Designing a minibinder against an MmcB family DNA repair protein

The target was an MmcB family DNA repair protein from Rhodobacterales, possibly a single domain of it.

Target sequence: MNNLSLKLQAGQLLARGVCRHLLTHNFTSLEEFTPERGKRVDVMAIGPKGEIWVIECKSGREDFRSDHKWRGYLEWCNRFFWAVDDMFPLELLPEDTGLIIADSYGAEVV

Starting binder sequence: NRRRRRREEYARNQNPEVTREIFEEAGFSASEEPSEEEIEEMRELLREYGFSSPRAKIFVEAYRRQ

Computed backbone of the complex, before any changes:
Amino acid sequence: MNNLSLKLQAGQLLARGVCRHLLTHNFTSLEEFTPERGKRVDVMAIGPKGEIWVIECKSGREDFRSDHKWRGYLEWCNRFFWAVDDMFPLELLPEDTGLIIADSYGAEVV
Amino acid sequence: NRRRRRREEYARNQNPEVTREIFEEAGFSASEEPSEEEIEEMRELLREYGFSSPRAKIFVEAYRRQ
């Protein structure tokens, strides 16, 4: 098993916990949704009042080269969140974005 | 008129319940997997109710996955 495979599995477990938590709040979640060619979202969730959340799950440090890449998702959503585990270095995350702390069983919106 | 007011009301309340009502009134079955042609028809229908193209795609997919 290589490092890429392990990282993909870790991110998928975060998405699972996020989706399980959101279900208890009457969200409908879509994992690995592709709203348009070349753009795949880890979790796209629809709240009971129609609010759209985009959640990107990060399991390690290497994925923060994006220079406001997440701003391109705002046309599809009302809120954008990072989902990370409780050991993730939070100082790496952009300011002014949402935060979810998750594991494979659930999540907490901060 | 009533048709315009309904569309404006649904446009303000774009949620899963309204989506279900729109599709049921149009005769789409929740129990059958829609064809690719029917999926595009559902997206077009939501756009008539004021959903943006991205929102129509998201809401149709959410309806299908339930």

All structures and outcomes described here were predicted by a model, and none was measured in an experiment.

Step 1. N15H, in a loop of the binder, was predicted to be damaging relative to the starting design. The binder's Asn15 had rested against Lys49 in a target loop, whereas histidine lay against the neighboring Pro48. The imidazole ring is bulkier than an amide and may have fitted less comfortably beside this loop. The starting design was retained.

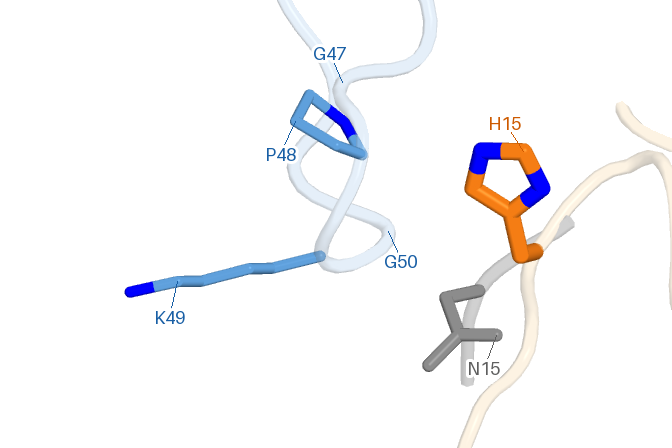
The N15H edit, with the old side chain in gray, the new one in orange, and target residues Gly47, Pro48, Lys49 and Gly50 in blue. Here and below, any dashes link polar atoms that lie close in one sampled model; a bond that most other predictions lack is treated as absent in the text.

Step 2. In the binder's helix 4, R55G was predicted to be deleterious. Arg55 had made a hydrogen bond to the backbone of the target's Gly50 and leaned on its Ile52. With glycine, the model could not place the binder reliably. Glycine has no side chain to reach either residue and tends to destabilize helices, and either effect could have contributed. Arginine stayed.

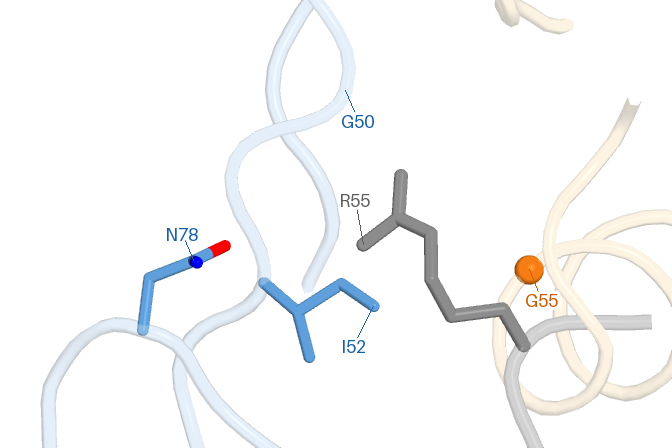
R55G, shown with the target's Gly50, Ile52 and Asn78.

Step 3. R65V, at the end of helix 4, was predicted to be advantageous. Valine kept the contact that arginine had made with Leu30, on a target strand. Elsewhere, the binder's Pro16 gained a contact with the target's Pro48 and its Ala62 with the target's Ile46, although Arg55 lost its hydrogen bond to Gly50. A compact nonpolar side chain plausibly suited leucine better than a long charged one and let the helix settle differently. This variant became the best design so far.

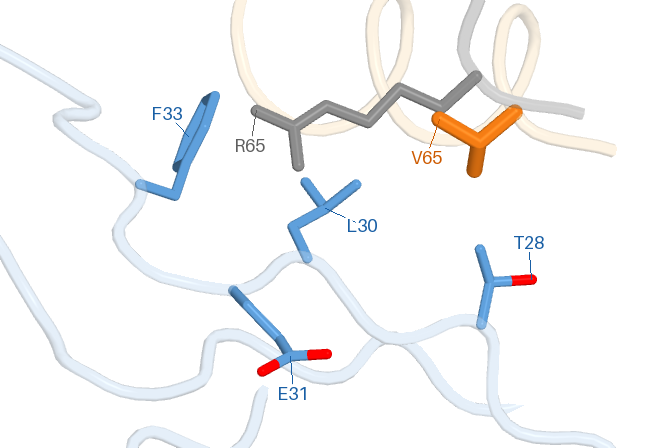
R65V beside target residues Thr28, Leu30, Glu31 and Phe33.

Step 4. The loop edit Q14N was predicted to be strongly damaging. The binder's Gln14 had only grazed the target's Lys49 and Gly50, yet shortening it by one methylene group left the complex without a dependable modelled arrangement. Such faint contacts did not explain so large an effect, and the edit was dropped.

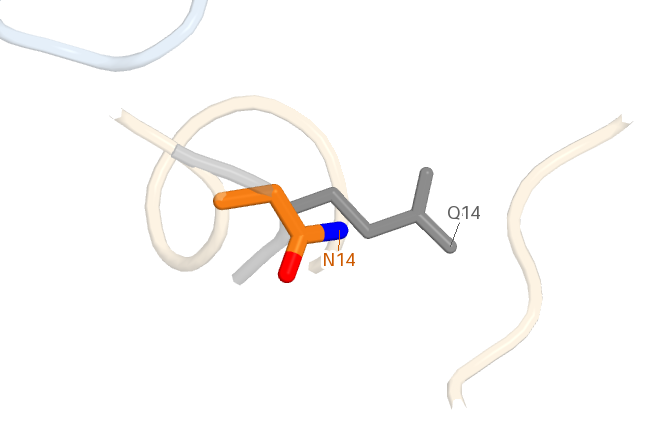
Q14N, with no target residue near enough to be drawn.

Step 5. For K57I, in helix 4, the prediction was beneficial. The binder's Lys57 had lain against Phe33 and Pro35 in a target loop and formed a hydrogen bond to the backbone of Thr34. Isoleucine instead met Trp76, on a target helix. The binder's Arg55 recovered its bond to Gly50, while its Ile58 lost contact with Phe33. Setting a branched hydrocarbon against the broad indole ring may have been worth more than the lost loop contacts. The best design so far now carried R65V/K57I.

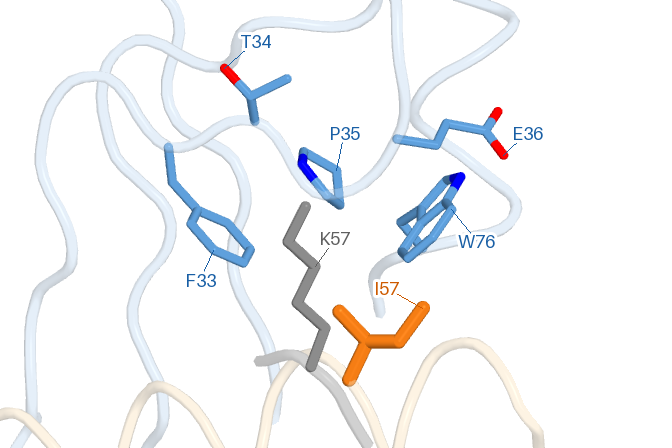
K57I with the target's Phe33, Thr34, Pro35, Glu36 and Trp76.

Step 6. Q14P was predicted to be highly deleterious. Replacing the binder's Gln14, which sat at the fringe of the target's Lys49 and Gly50, again gave no trustworthy placement. Proline restricts the backbone and could have distorted the loop, but that would not account for the similar result with asparagine. Glutamine was kept.

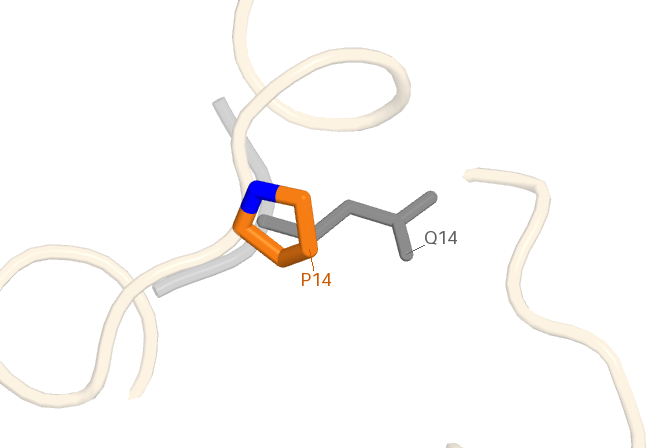
The Q14P edit, with no target residue within drawing range.

Step 7. P54F, in helix 4, was predicted to be tolerated, leaving the design about level with the best so far. The binder's Pro54 had touched the target's Trp76, and phenylalanine reached Pro35 and Glu36 as well. However, the binder's Ile57 and Ile58 both lost their contacts with Trp76. The large ring seemed to gain its own contacts at its neighbors' expense, and it was not adopted.

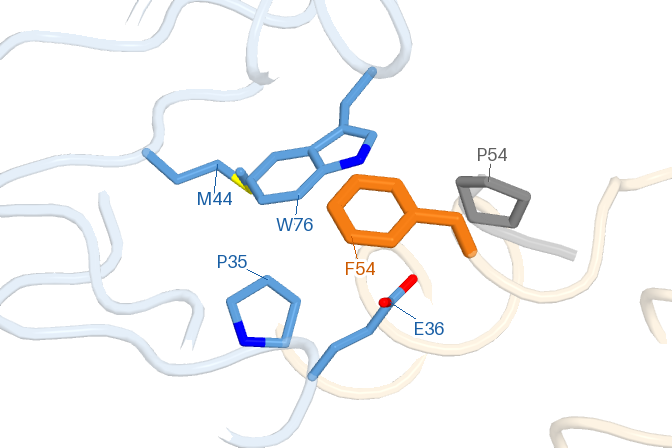
P54F alongside Pro35, Glu36, Met44 and Trp76 of the target.

Step 8. A neutral outcome was predicted for P34S, in a binder loop. Neither proline nor serine made a consistent contact with the target, which probably explained the indifference. The binder's Gln66 did lose a hydrogen bond to the target's Thr28, at no evident overall cost. The best design so far was unchanged.

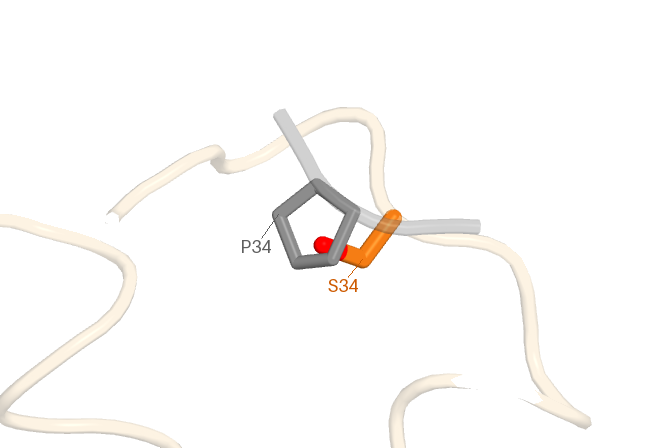
P34S, with no target residue close enough to appear.

Step 9. E61M, in helix 4, was predicted to be severely damaging. The binder's Glu61 had lain against the target's Leu30 and Phe33, and with methionine no convincing bound arrangement emerged. Methionine might seem a natural partner for these nonpolar residues, so the contacts offered no explanation. The carboxylate may have mattered for the binder's own fold or charge balance. Glutamate remained.

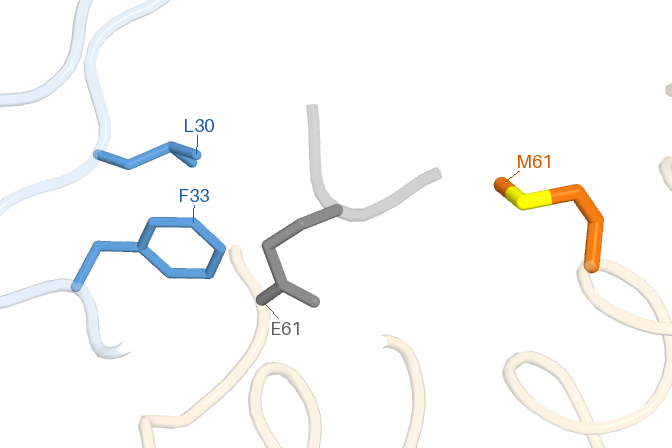
The E61M variant laid onto the earlier design's pose, with target residues Leu30 and Phe33.

Step 10. The model predicted Q14F to be strongly deleterious, and it was set aside. Where the binder's Gln14 had brushed the target's Lys49 and Gly50, phenylalanine left the binder's position uncertain. A shorter amide, a rigid proline and an aromatic ring had now fared alike. This suggested a particular need for glutamine, perhaps in shaping the loop, that its contacts with the target did not reveal.

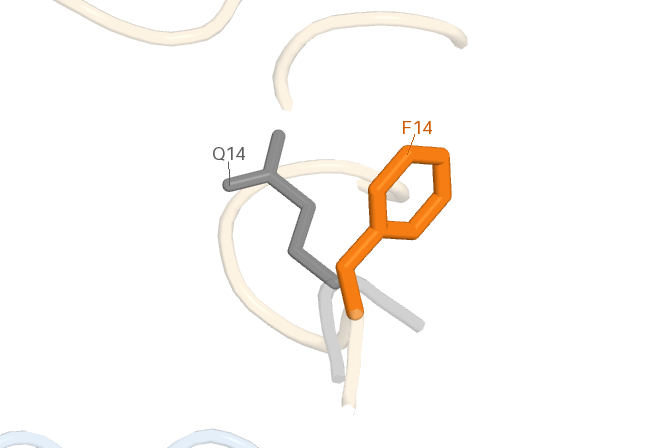
Q14F, for which no target residue lies close enough to be shown.

Step 11. F59H, in helix 4, was predicted to be very damaging. The binder's Phe59 had covered Ile46, Gly50 and Ile52 on the target's strands, whereas histidine retained only Ile46. The binder shifted on the target, and its Glu61 came away from Leu30. A smaller, more polar ring was probably a poor match for a surface formed by isoleucines and glycine. Phenylalanine was retained.

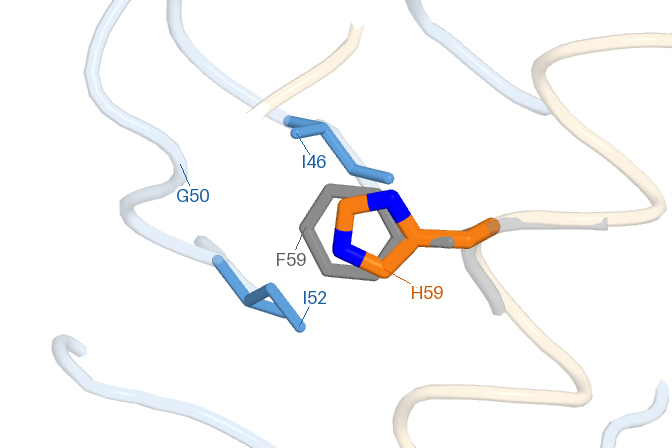
F59H against the target's Ile46, Gly50 and Ile52.

Step 12. In the binder's loop, N15L was predicted to be highly deleterious and was discarded. Leucine touched the target's Lys49 just as asparagine had, but the adjacent binder residue, Pro16, lost its contact with the target's Ile46. Together with the histidine result, this suggested that extra bulk at position 15 disturbed the seating of the loop, with the loss of polarity perhaps adding to the cost here.

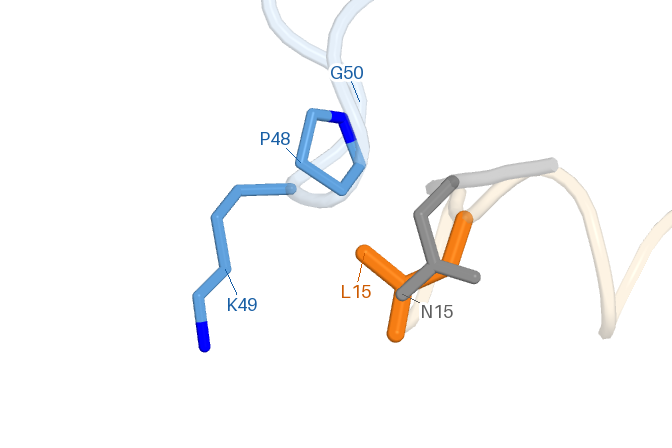
N15L near target residues Pro48, Lys49 and Gly50.

Step 13. P54K, in helix 4, was predicted to be beneficial. Lysine preserved proline's contact with the target's Trp76 and extended to Glu75. The binder's Gln66 also came to rest against the target's Thr28, while its Arg55 left Ile52. Lysine's hydrocarbon stem can lie along an indole ring, and its positive tip may have complemented the glutamate, although the modelled contact was one of packing rather than a salt bridge. The best design so far became R65V/K57I/P54K.

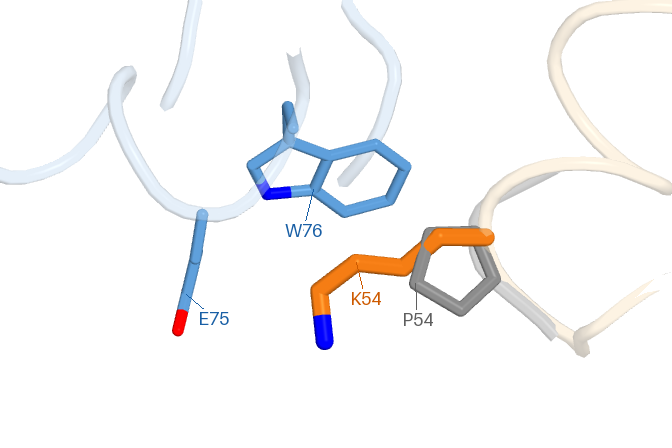
P54K with Glu75 and Trp76 of the target.

Step 14. The loop edit N15S was predicted to be neutral. Serine maintained the contact that the binder's Asn15 had made with the target's Lys49. Given the results with histidine and leucine, the position appeared to accept small polar side chains and to resist larger ones. With nothing gained, asparagine stayed.

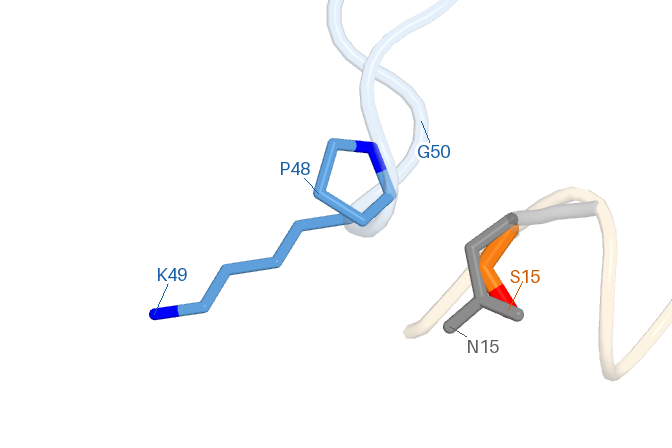
N15S next to the target's Pro48, Lys49 and Gly50.

Step 15. R55K, in helix 4, was predicted to be tolerated, with essentially no change. The binder gave up arginine's hydrogen bond to the backbone of the target's Gly50, and lysine lay against Ile52 instead. That bond therefore seemed dispensable when a long, positively charged side chain remained, something glycine had not provided. The edit was not carried forward.

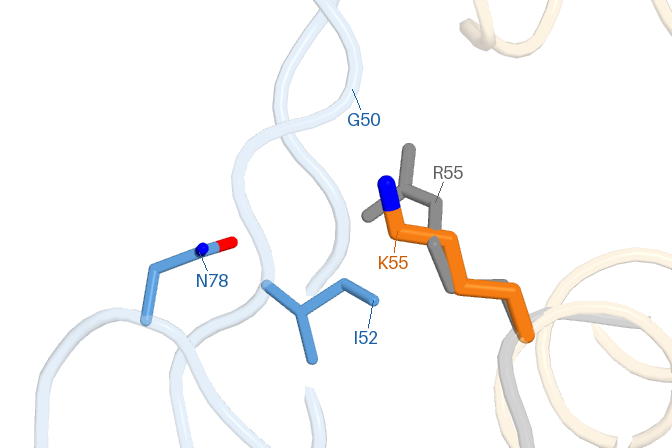
R55K among target residues Gly50, Ile52 and Asn78.

Step 16. K54S, also in helix 4, was predicted to be damaging. Serine still touched the target's Trp76 but fell short of Glu75. The binder's Gln66 stopped packing against Thr28 and its Arg55 returned to Ile52, reversing the changes seen when lysine was introduced. Of the residues tried at position 54, only lysine had engaged Glu75, which supported the inference that its reach and charge were useful. Lysine was kept.

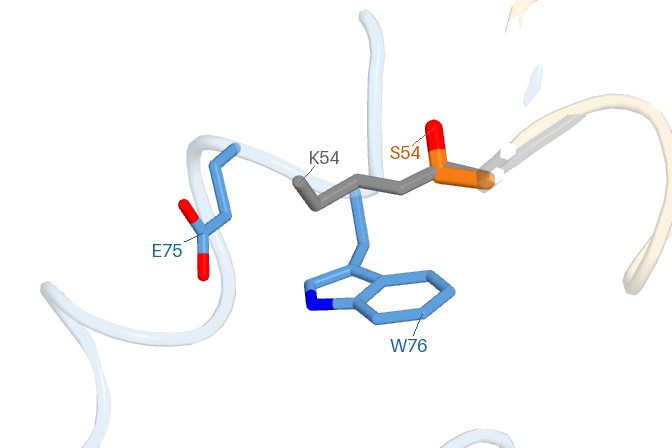
K54S, shown with the target's Glu75 and Trp76.

Step 17. For F59W, in helix 4, the prediction was strongly deleterious. Tryptophan kept phenylalanine's contacts with the target's Ile46 and Gly50 but not with Ile52, which the binder's Arg55 now touched. The binder also lost the packing of Pro16 on Ile46, the packing of Gln66 on Thr28 and the hydrogen bond from Arg55 to Gly50. The larger ring probably crowded the interface. Since histidine had also fared poorly, the site appeared to need both the size and the nonpolar character of phenylalanine, which was retained.

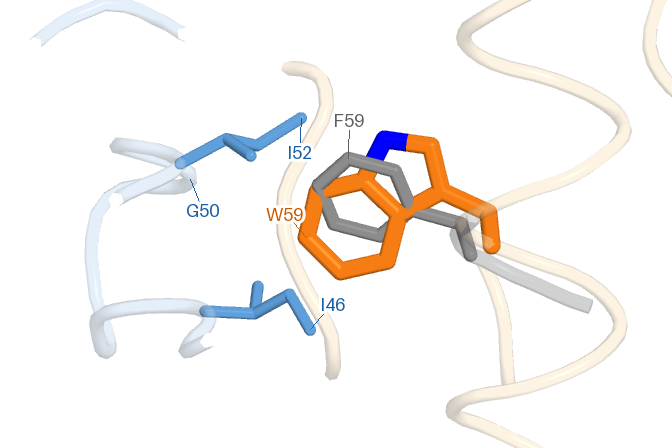
F59W with target residues Ile46, Gly50 and Ile52.

The best design overall was the one from step 13, carrying R65V/K57I/P54K. It was predicted to be far better than the starting design, and its interface was modelled with confidence.

Final binder sequence: NRRRRRREEYARNQNPEVTREIFEEAGFSASEEPSEEEIEEMRELLREYGFSSKRAIIFVEAYRVQ

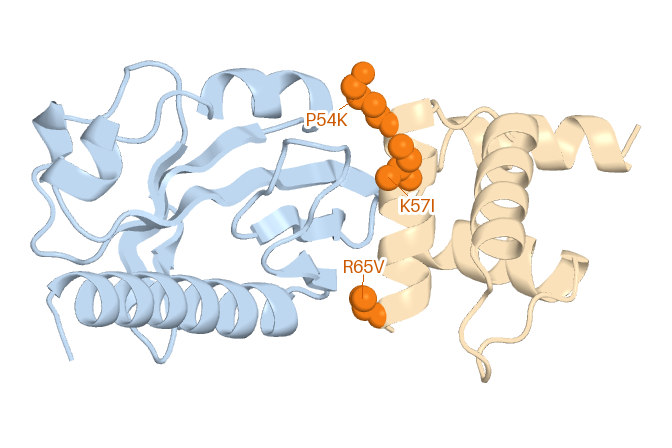
The whole final complex, with the target in pale blue, the binder in pale orange and the side chains that differ from the start as orange spheres.

The predictions favored a binder that laid helix 4 across the target's nonpolar strand residues and onto Trp76. At the center, the binder's Ile58 met Met44, Ile46, Ile52 and Trp76, and its Ala62 met Ile46, though neither position was varied. Binder position 59 called for phenylalanine over the target's Ile46, Gly50 and Ile52. Branched nonpolar side chains were preferred to long basic ones at position 57, against Trp76, and at position 65, against Leu30.

Around this core, the predictions favored lysine at binder position 54, reaching the target's Glu75 and Trp76, and a long basic residue at 55, near Gly50 and Ile52. They also favored keeping the binder's Glu61 beside Leu30 and Phe33, and its Gln14 at the edge of the interface. Position 15 suited a small polar residue against the target's Lys49, while the unvaried Pro16 and Gln66 supplied contacts with Ile46 and Pro48, and with Thr28, respectively.

The edits to avoid, according to the predictions, were larger residues at binder position 15, serine at 54, glycine at 55, a more polar or larger ring at 59, and methionine at 61. Gln14 was best left alone, since every replacement tried was predicted to be highly damaging despite how little it touched the target.